# A nanobody on the strands and helix of a bacterial glutaredoxin

The nanobody covered a patch of bacterial glutaredoxin where a helix lay beside several strands and their connecting loops, a surface mixing acidic and polar side chains with nonpolar ones. Every complex described here was modeled, and every binding outcome was a prediction from those models rather than a measurement.

Target sequence: MAKVVIYTVDYCPYCNKAKKLLKEKCIEFEDHDITANETEGRKQLGEMLGIEGRVSVPQIIINGKHIGGYTDLKALDESGKLDELFNSPTN

Starting nanobody: EVQLQASGGGLVQPGGSLRLSCAASGITSSILKTSWYRQAPGKQREVVATIYITGRLEYQDSVEGRFTISRDMAKNTVYLQMNSLKPEDTAVYFCNALIFTGGFEDYWGQGTQVTVSS

The two are predicted to dock like this:
């Protein structure tokens, strides 16, 4: 099964939309809620992504690949590619 | 409990190579990044190389081009391939993992000695 990690803050509407989409697709994920550590969390995201300045949330990583935010996840879902990641043959 | 086991140190001649391994066990949350640090006698511990969960890499200037950090996700192991070793690379090498467990927590392995001597 593919491993999903999402970085969020609890007051972010797009973060909630991303989690809702994953839940509706029955996709398990690790929610790294950085609300209590927001400054450090955004710093770590910037280092991880190679971005200077403020880094947005959510940030979604599937099997170590950076997908992007909510709109990127939604696009992946609408193209059917999200389902392909989780419906691999197991013969 | 998260445990990191560093290994692969040894004594080599200048110009030689070593490969360090950092094996992680007890992981219950994804590792954001794994870093190799080193500490020479009388000096402060310094970061040498980092690999992030996304695969992004960073190197200290003095080792770039000579050292390569990599990972085997199936084995939960991070490697440091050290080529063209110099006497100034002599140090105890430590691995560190940054993990989010409701806050950011650093976990440290025990050190492995690297000695470069003619």

Numbering ran sequentially along each chain, without an antibody scheme. In the binder's first recognition loop, CDR1, Ser29 and Ser30 hydrogen-bonded to target Glu30, and Lys33 formed a salt bridge with target Glu47. CDR2 gathered around target Met48. In CDR3, Phe100 lay along target His32 to Ile34, while Phe104 met the start of the helix. Each mutant was built on, and compared with, the best design so far, called the working design.

## CDR3 and the start of the helix

The first mutant had tyrosine in place of Gly102 and leucine in place of Phe104. The glycine had grazed target Asn37, while the phenylalanine had covered target Ile34, Asn37, Glu40, Gly41 and Gln44. The pair ranked higher and became the working design. Tyr102 only brushed target Asp33, and Leu104 traded the ring's packing for a hydrogen bond from its backbone to target Asn37. Binder Leu32 and Ile53 newly reached target Tyr7 and Val5, respectively, so the benefit may have come from settling elsewhere.

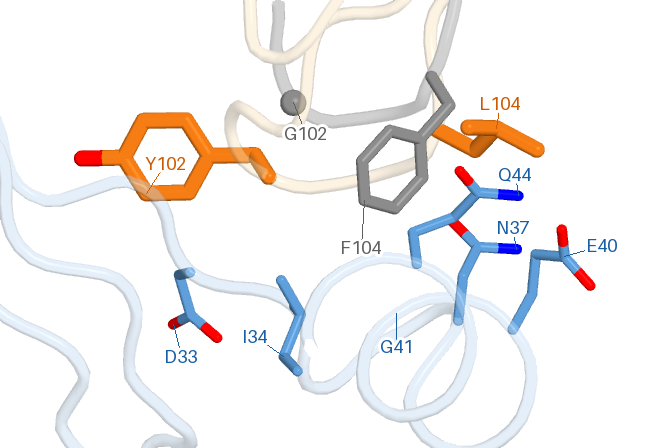
Leucine in place of Phe104 and tyrosine in place of Gly102, with old side chains gray, new ones orange, and target residues including Asp33, Asn37 and Gln44 blue. Each close-up shows one of several predicted models, with close polar atoms joined by dashes; the text counts only contacts that most of the models share.

Phenylalanine in place of Leu104 restored the original residue where the leucine's backbone had bonded to target Asn37. This mutant was inferior by the score. The ring recovered its broad packing, but binder Ile53 left target Val5. Leucine was thus preferred in this background, although its own contacts did not explain why.

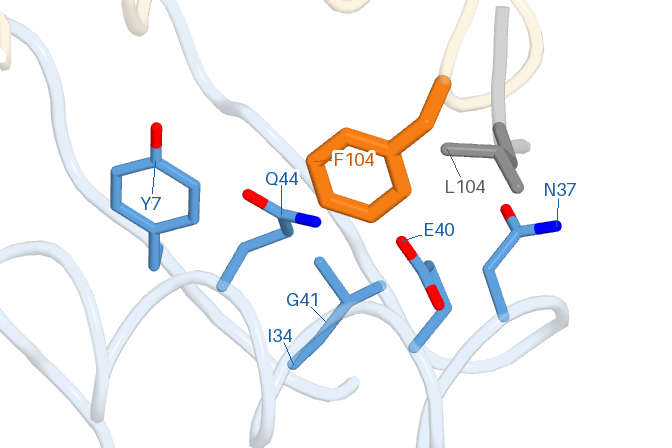
Phenylalanine in place of Leu104, beside target Ile34, Asn37, Glu40 and Gln44.

## Around target Met48, Glu47 and Asn37

Serine in place of Thr54 came with glycine in place of Thr101. The first threonine had rested against target Met48 and Ile61, the second against target His32. The combination was predicted to be severely damaging, and the nanobody could not be placed reliably. Lost packing or a floppier CDR3 could have been responsible, but the mutations were not separated.

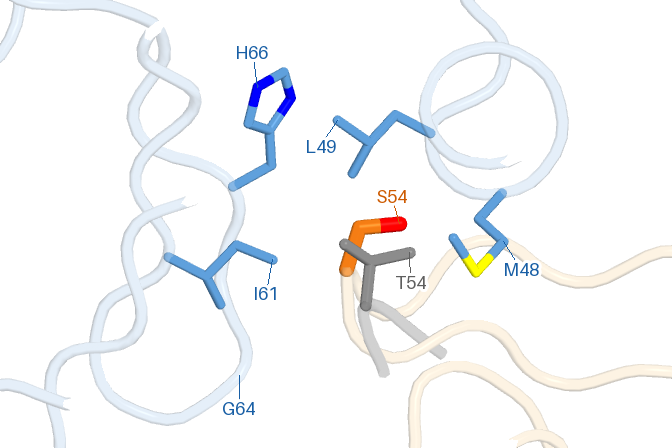
Serine in place of Thr54, near target Met48, Ile61 and His66.

Leucine in place of Gly103 added a side chain where the binder had only skimmed target Asp33 and Asn37. It ranked far lower. With no dependable pose, there were no contacts to interpret; perhaps a branched, nonpolar group fitted poorly beside this polar loop.

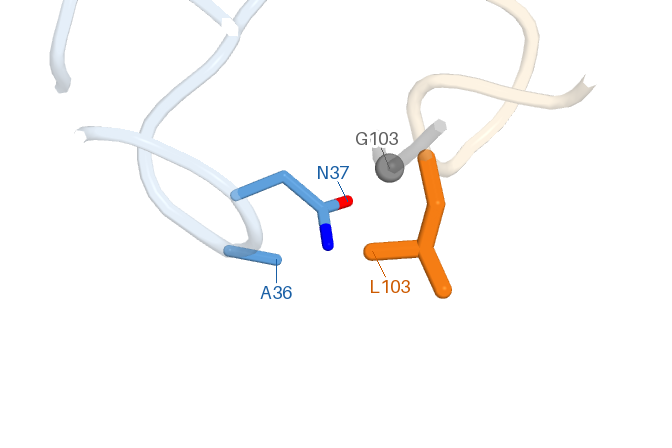
Leucine in place of Gly103, overlaid on the earlier pose beside target Ala36 and Asn37.

The next mutant carried asparagine in place of Lys33 and arginine in place of Glu58. The lysine had hydrogen-bonded to target Gln44 and paired with target Glu47, which binder Glu58 scarcely reached. By the model, binding became much less likely, and no convincing complex emerged. Short, neutral asparagine could not have kept the salt bridge, a plausible cause, though the arginine may have contributed.

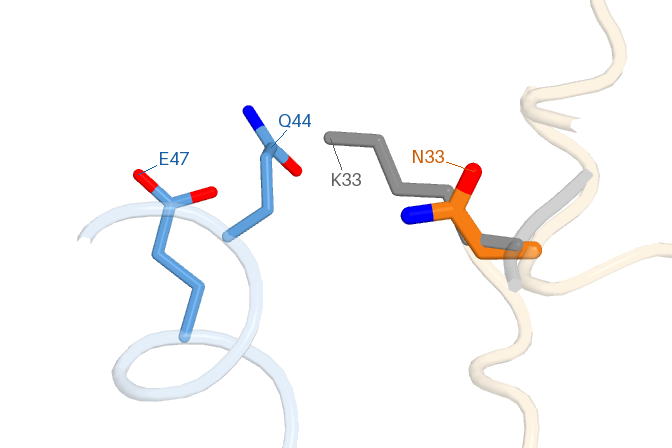
Asparagine in place of Lys33, superimposed on the earlier pose with target Gln44 and Glu47.

Glutamine in place of Arg56 altered a residue that had bonded to the backbone of target Glu47 and leaned on target Gly50. The mutant was far inferior by the score, and its placement was uncertain. Backbone carbonyls exposed at a helix end tend to suit a long, positively charged donor, and glutamine probably lacked the reach or charge to substitute.

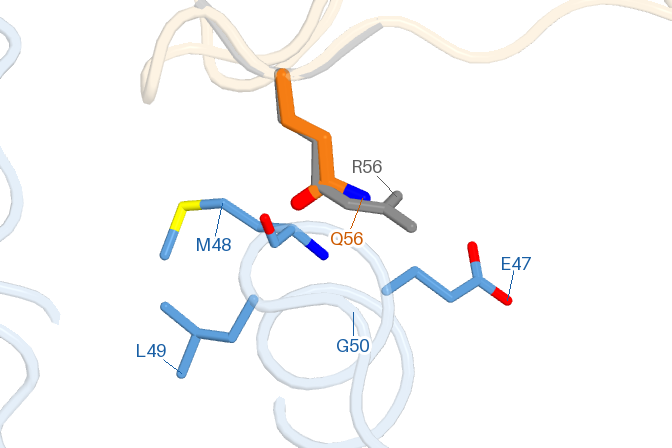
Glutamine in place of Arg56, laid onto the earlier pose near target Glu47 to Gly50.

Arginine in place of Gly103 was combined with phenylalanine in place of Leu104. The glycine had lightly touched target Asp33 and Asn37, and the leucine's backbone had bonded to the latter. This pair was predicted to be advantageous, and both mutations entered the working design. Arg103 merely grazed target Asn37, Phe104 spread over the helix again, and CDR2 gained contacts with target Ile61, His66 and the Met48 backbone. Since Phe104 alone had ranked lower, the arginine evidently made the difference. Its charge may have suited the acidic neighborhood better than leucine had at that position, although it formed no salt bridge.

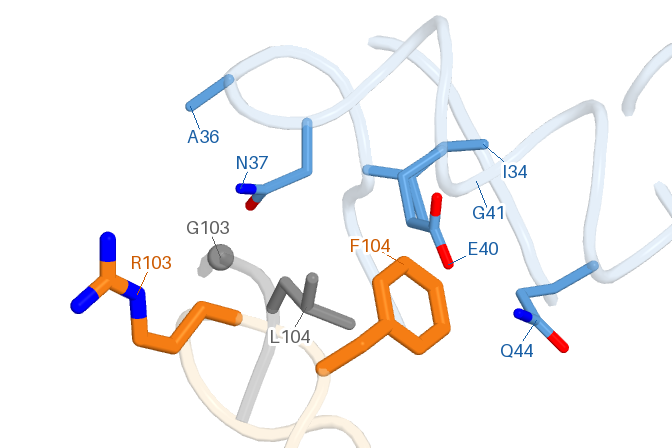
Arginine in place of Gly103 and phenylalanine in place of Leu104, with target Ile34, Asn37, Glu40 and Gln44.

## The strands and the helix face

Phenylalanine in place of Tyr52 accompanied asparagine in place of Phe100. The tyrosine had lain against target Glu47 and Met48, and Phe100 across target His32, Asp33, Ile34 and Asn37. The mutant ranked much lower and yielded no trustworthy pose. Losing an entire ring at position 100 seemed a likelier cause than losing a hydroxyl at 52, but neither mutation was tested alone.

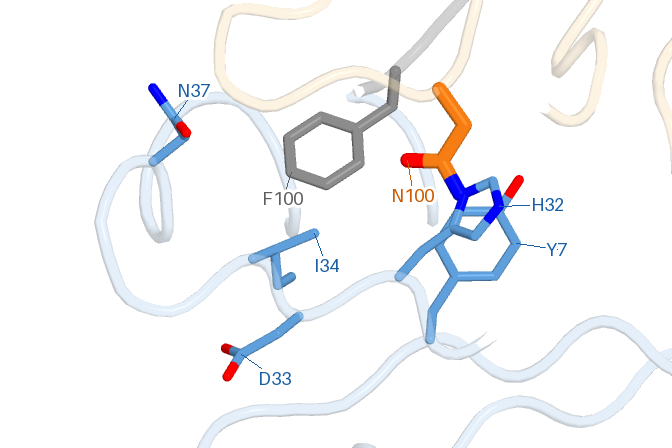
Asparagine in place of Phe100, overlaid on the earlier pose with target His32, Asp33 and Ile34.

Another mutant had valine in place of Ile53 and aspartate in place of Tyr102. The isoleucine had nestled among target Val5, Met48 and Ile61, whereas the tyrosine hardly met target Asn37. The prediction was strongly damaging. Val53 retained only target Met48, Asp102 stayed peripheral, and binder framework residues Arg71 and Met73 lost contacts with target Gly64 and Asn63. Valine may have underfilled the nonpolar patch, or aspartate may have been repelled by nearby target acids.

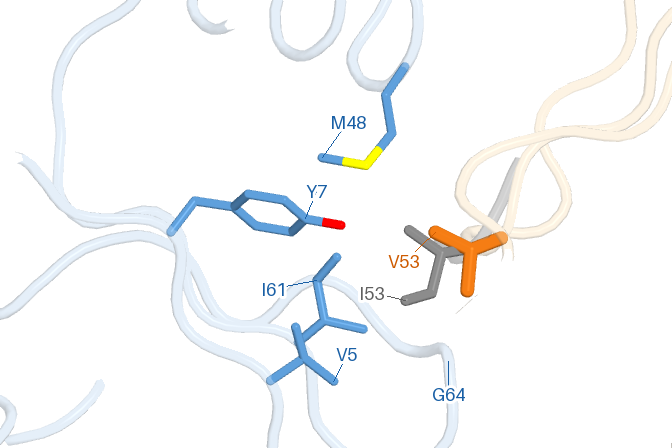
Valine in place of Ile53, facing target Val5, Met48 and Ile61.

Tyrosine in place of Leu32 enlarged a side chain seated against target Tyr7 and Gln44. It was predicted to be tolerated, ranking about level, and was not carried forward. The tyrosine kept both contacts, added target Met48 and bonded to the backbone of target Gln44. Binder Thr54 and Arg56 meanwhile lost contacts around the helix end, which may have cancelled those gains.

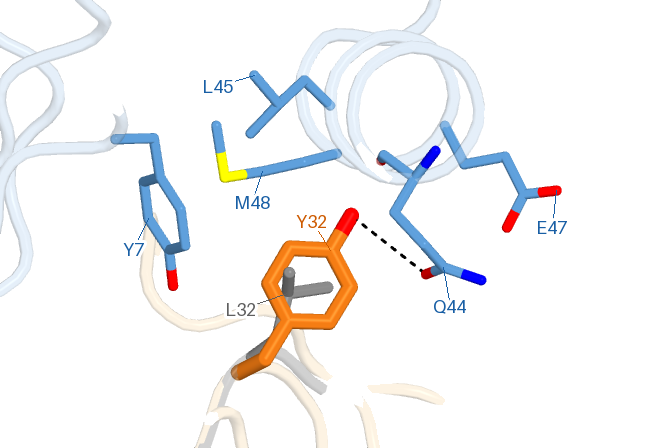
Tyrosine in place of Leu32, among target Tyr7, Gln44 and Met48.

With tryptophan in place of Phe100, a larger ring replaced the one covering target His32 to Ile34 and Asn37. This mutant ranked lower. Trp100 reached target Glu40 and Gly41 and bonded through its backbone to target His32, yet the framework contacts with target Asn63 and Gly64 disappeared. Accommodating the bulk may have lifted the binder's other edge.

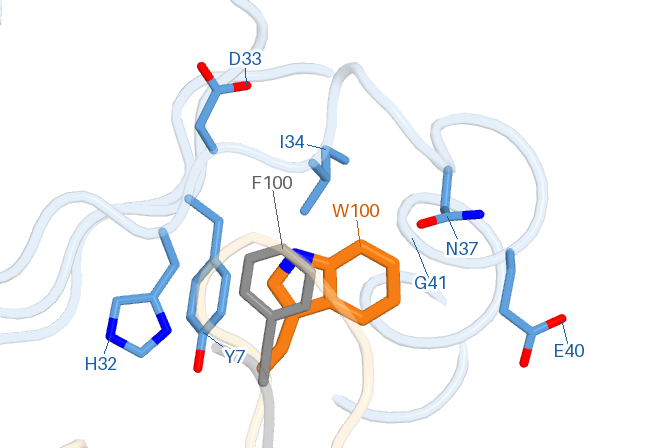
Tryptophan in place of Phe100, against target His32, Ile34, Asn37 and Glu40.

Threonine in place of Lys33 changed only the binder's salt-bridge partner for target Glu47. The model made this mutant far less likely to bind. Thr33 just brushed target Met48, while binder Leu32 lost target Tyr7 and Gln44, and Ile53 lost target Val5. Together with the earlier asparagine mutant, this suggested that the charge pair helped hold neighboring side chains in position.

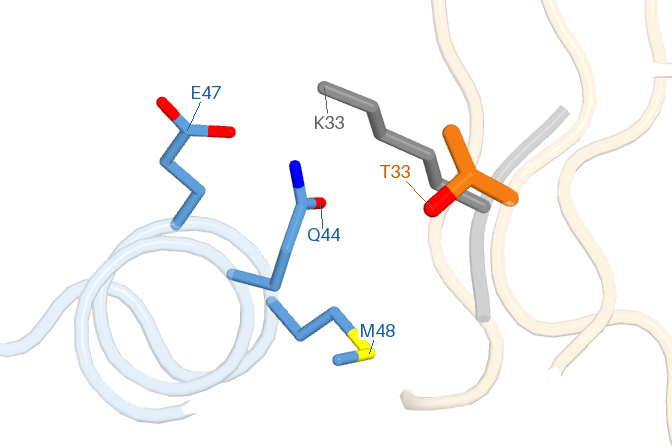
Threonine in place of Lys33, near target Gln44, Glu47 and Met48.

Threonine in place of Ser30 arrived with aspartate in place of Leu32. The serine had hydrogen-bonded to target Lys3 and Glu30, and the leucine had contacted target Tyr7 and Gln44. By the score, the pair was inferior. Thr30 kept the bonds to target Glu30 but only rested against target Lys3 and Val5; Asp32 bonded to target Tyr7 and His32. Those new bonds may not have repaid the cost of stripping water from a carboxylate, though the threonine's share remained unknown.

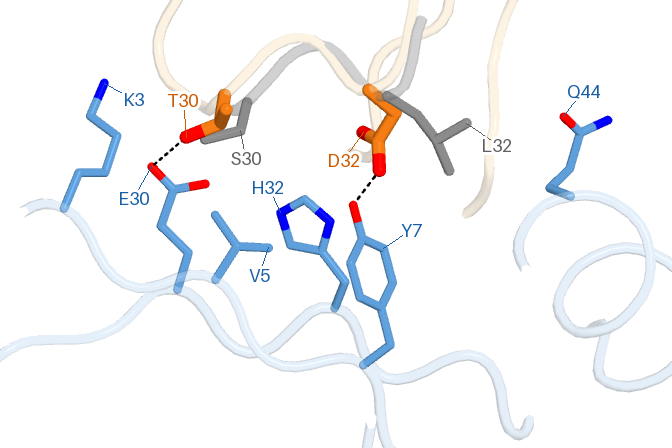
Threonine in place of Ser30 and aspartate in place of Leu32, with target Lys3, Tyr7, Glu30 and His32.

## The helix and its flanking loops

In CDR2, valine in place of Tyr52 was paired with lysine in place of Arg56. The tyrosine had covered target Glu47 and Met48, while the arginine had bonded to the target's Glu47 backbone and touched its Leu49 and Gly50. The mutant ranked far below the working design. Val52 kept only target Met48, Lys56 found no lasting contact, and the salt bridge from binder Lys33 broke. Positive charge alone may have been insufficient at 56, although the missing ring confounded that reading.

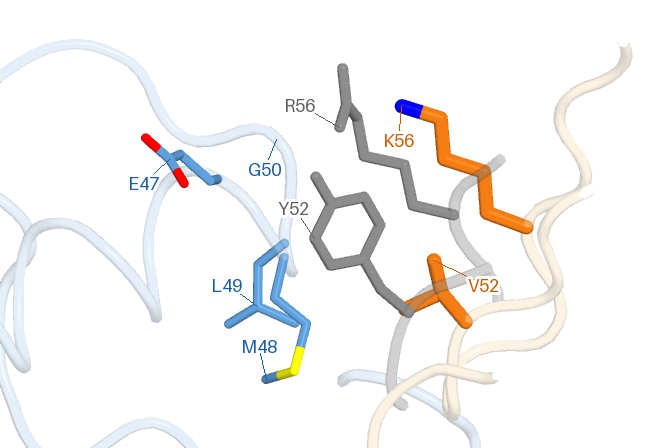
Valine in place of Tyr52 and lysine in place of Arg56, beside target Glu47 to Gly50.

Tyrosine in place of Phe100 and glutamine in place of Phe104 altered two rings that had jointly covered the target from His32 to Gln44, sharing Ile34 and Asn37. The mutations were predicted to be highly damaging, leaving no reliable arrangement of the complex. Both added polarity, which may have disrupted the packing around target Ile34.

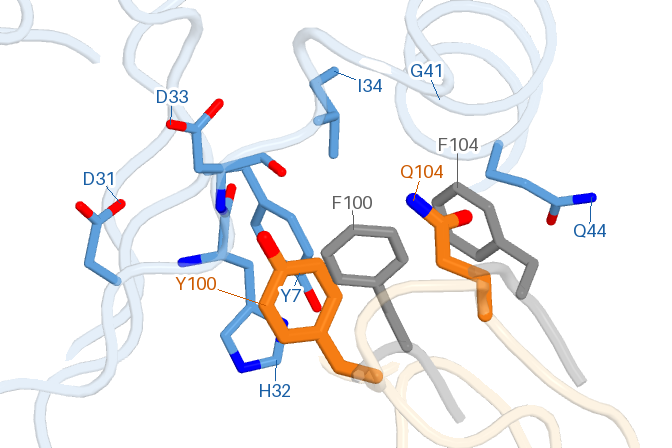
Tyrosine in place of Phe100 and glutamine in place of Phe104, laid onto the earlier pose near target His32, Ile34 and Gln44.

Tyrosine in place of Leu98 was tried with leucine in place of Phe104. Both old residues had touched target Gln44, with the phenylalanine extending to target Ile34. The result was less likely to bind, by the model. The nanobody shifted, both new side chains met target Met48, and binder Ser30 lost its bonds to target Lys3 and Glu30. Leucine at 104 had been favored earlier, so its value probably depended on its neighbors, here including the bulky Tyr98.

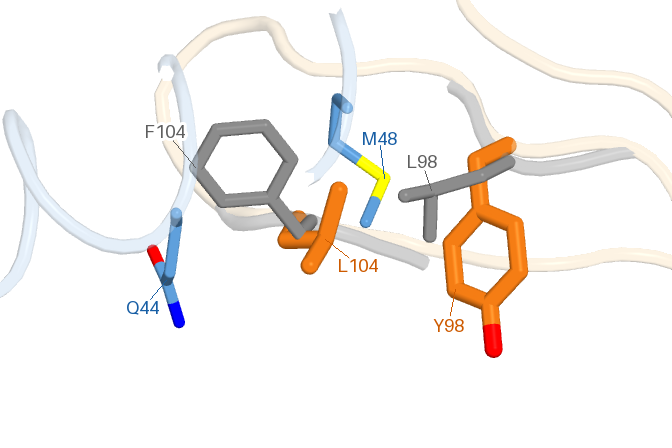
Tyrosine in place of Leu98 and leucine in place of Phe104, near target Gln44 and Met48, with the old binder laid onto the new pose.

## Between target Met48 and the sheet

Isoleucine in place of Leu32 moved the branch point of the side chain lying against target Tyr7 and Gln44. It ranked lower. Ile32 made only glancing contact with target Tyr7 and Met48, and the framework lost its hold on target Gly64. Since tyrosine had been tolerated, branching close to the backbone seemed a likelier problem than size.

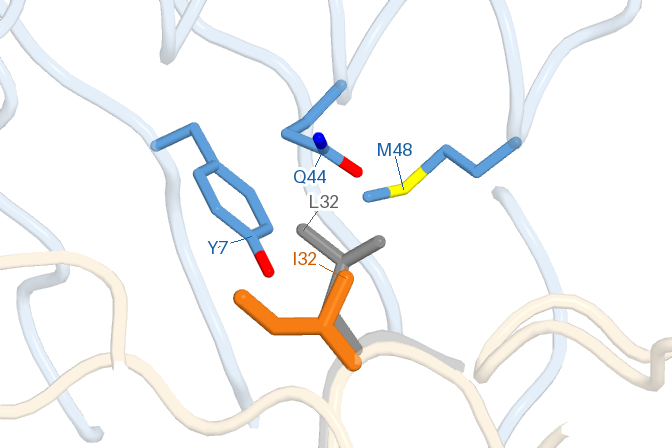
Isoleucine in place of Leu32, beside target Tyr7, Gln44 and Met48.

Valine in place of Thr54 exchanged a hydroxyl for a methyl group. The threonine had touched target Met48 and His66 and hydrogen-bonded to the Met48 backbone. This mutant was superior by the score and became the working design. Val54 fitted against target Met48, Ile61 and His66, while binder Arg56 took over bonding to the Met48 backbone and binder Leu32 also reached that residue. Valine probably suited the largely nonpolar patch without leaving the backbone unsatisfied, consistent with the poor showing of the mutant carrying the smaller, polar serine.

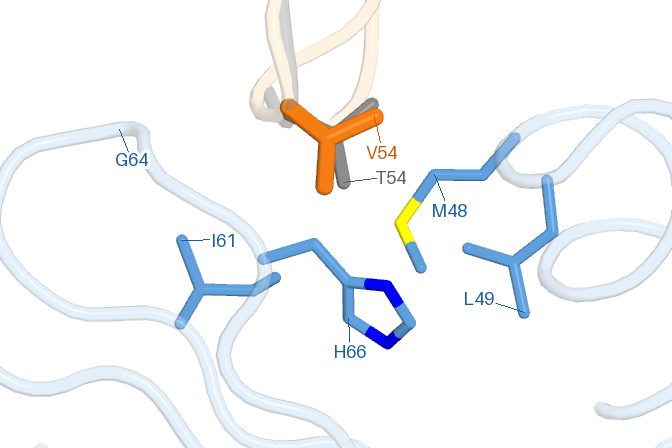
Valine in place of Thr54, against target Met48, Ile61 and His66.

## The interface as a whole

That mutant was the best overall and ranked far higher than the starting nanobody. It carried valine in place of Thr54, tyrosine in place of Gly102 and arginine in place of Gly103, with position 104 back at phenylalanine.

Final nanobody: EVQLQASGGGLVQPGGSLRLSCAASGITSSILKTSWYRQAPGKQREVVATIYIVGRLEYQDSVEGRFTISRDMAKNTVYLQMNSLKPEDTAVYFCNALIFTYRFEDYWGQGTQVTVSS

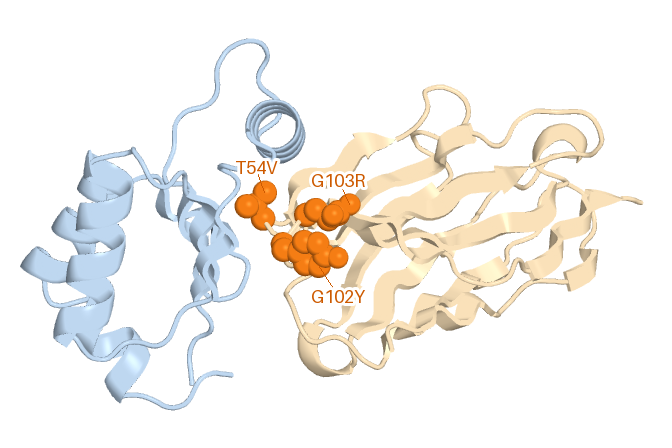
The final complex, with the target pale blue, the binder pale orange and side chains differing from the start shown as orange spheres.

The predictions favored a binder that surrounded target Met48 and the adjoining strands with well-fitted, mostly nonpolar side chains: leucine or tyrosine at 32 and valine at 54, probably supported by Tyr52 and Ile53, which were changed only in pairs. They also favored long, basic anchors, with Lys33 pairing with target Glu47 and Arg56 reaching the backbone at the helix end. Binder Ser30 supplied hydrogen bonds to target Lys3 and Glu30.

In CDR3, the preferred combination put Phe100 and Phe104 around target Ile34 and Leu98 against target Gln44, with Arg103 at the rim. Position 104 depended on context, and Tyr102 was never shown to help by itself. The predictions argued against shortening or neutralizing the basic anchors, isoleucine at 32, leucine at 103, tryptophan at 100 and, less certainly, small polar replacements at the packing positions. Extra local contacts often brought no predicted benefit when another edge of the interface lost its own.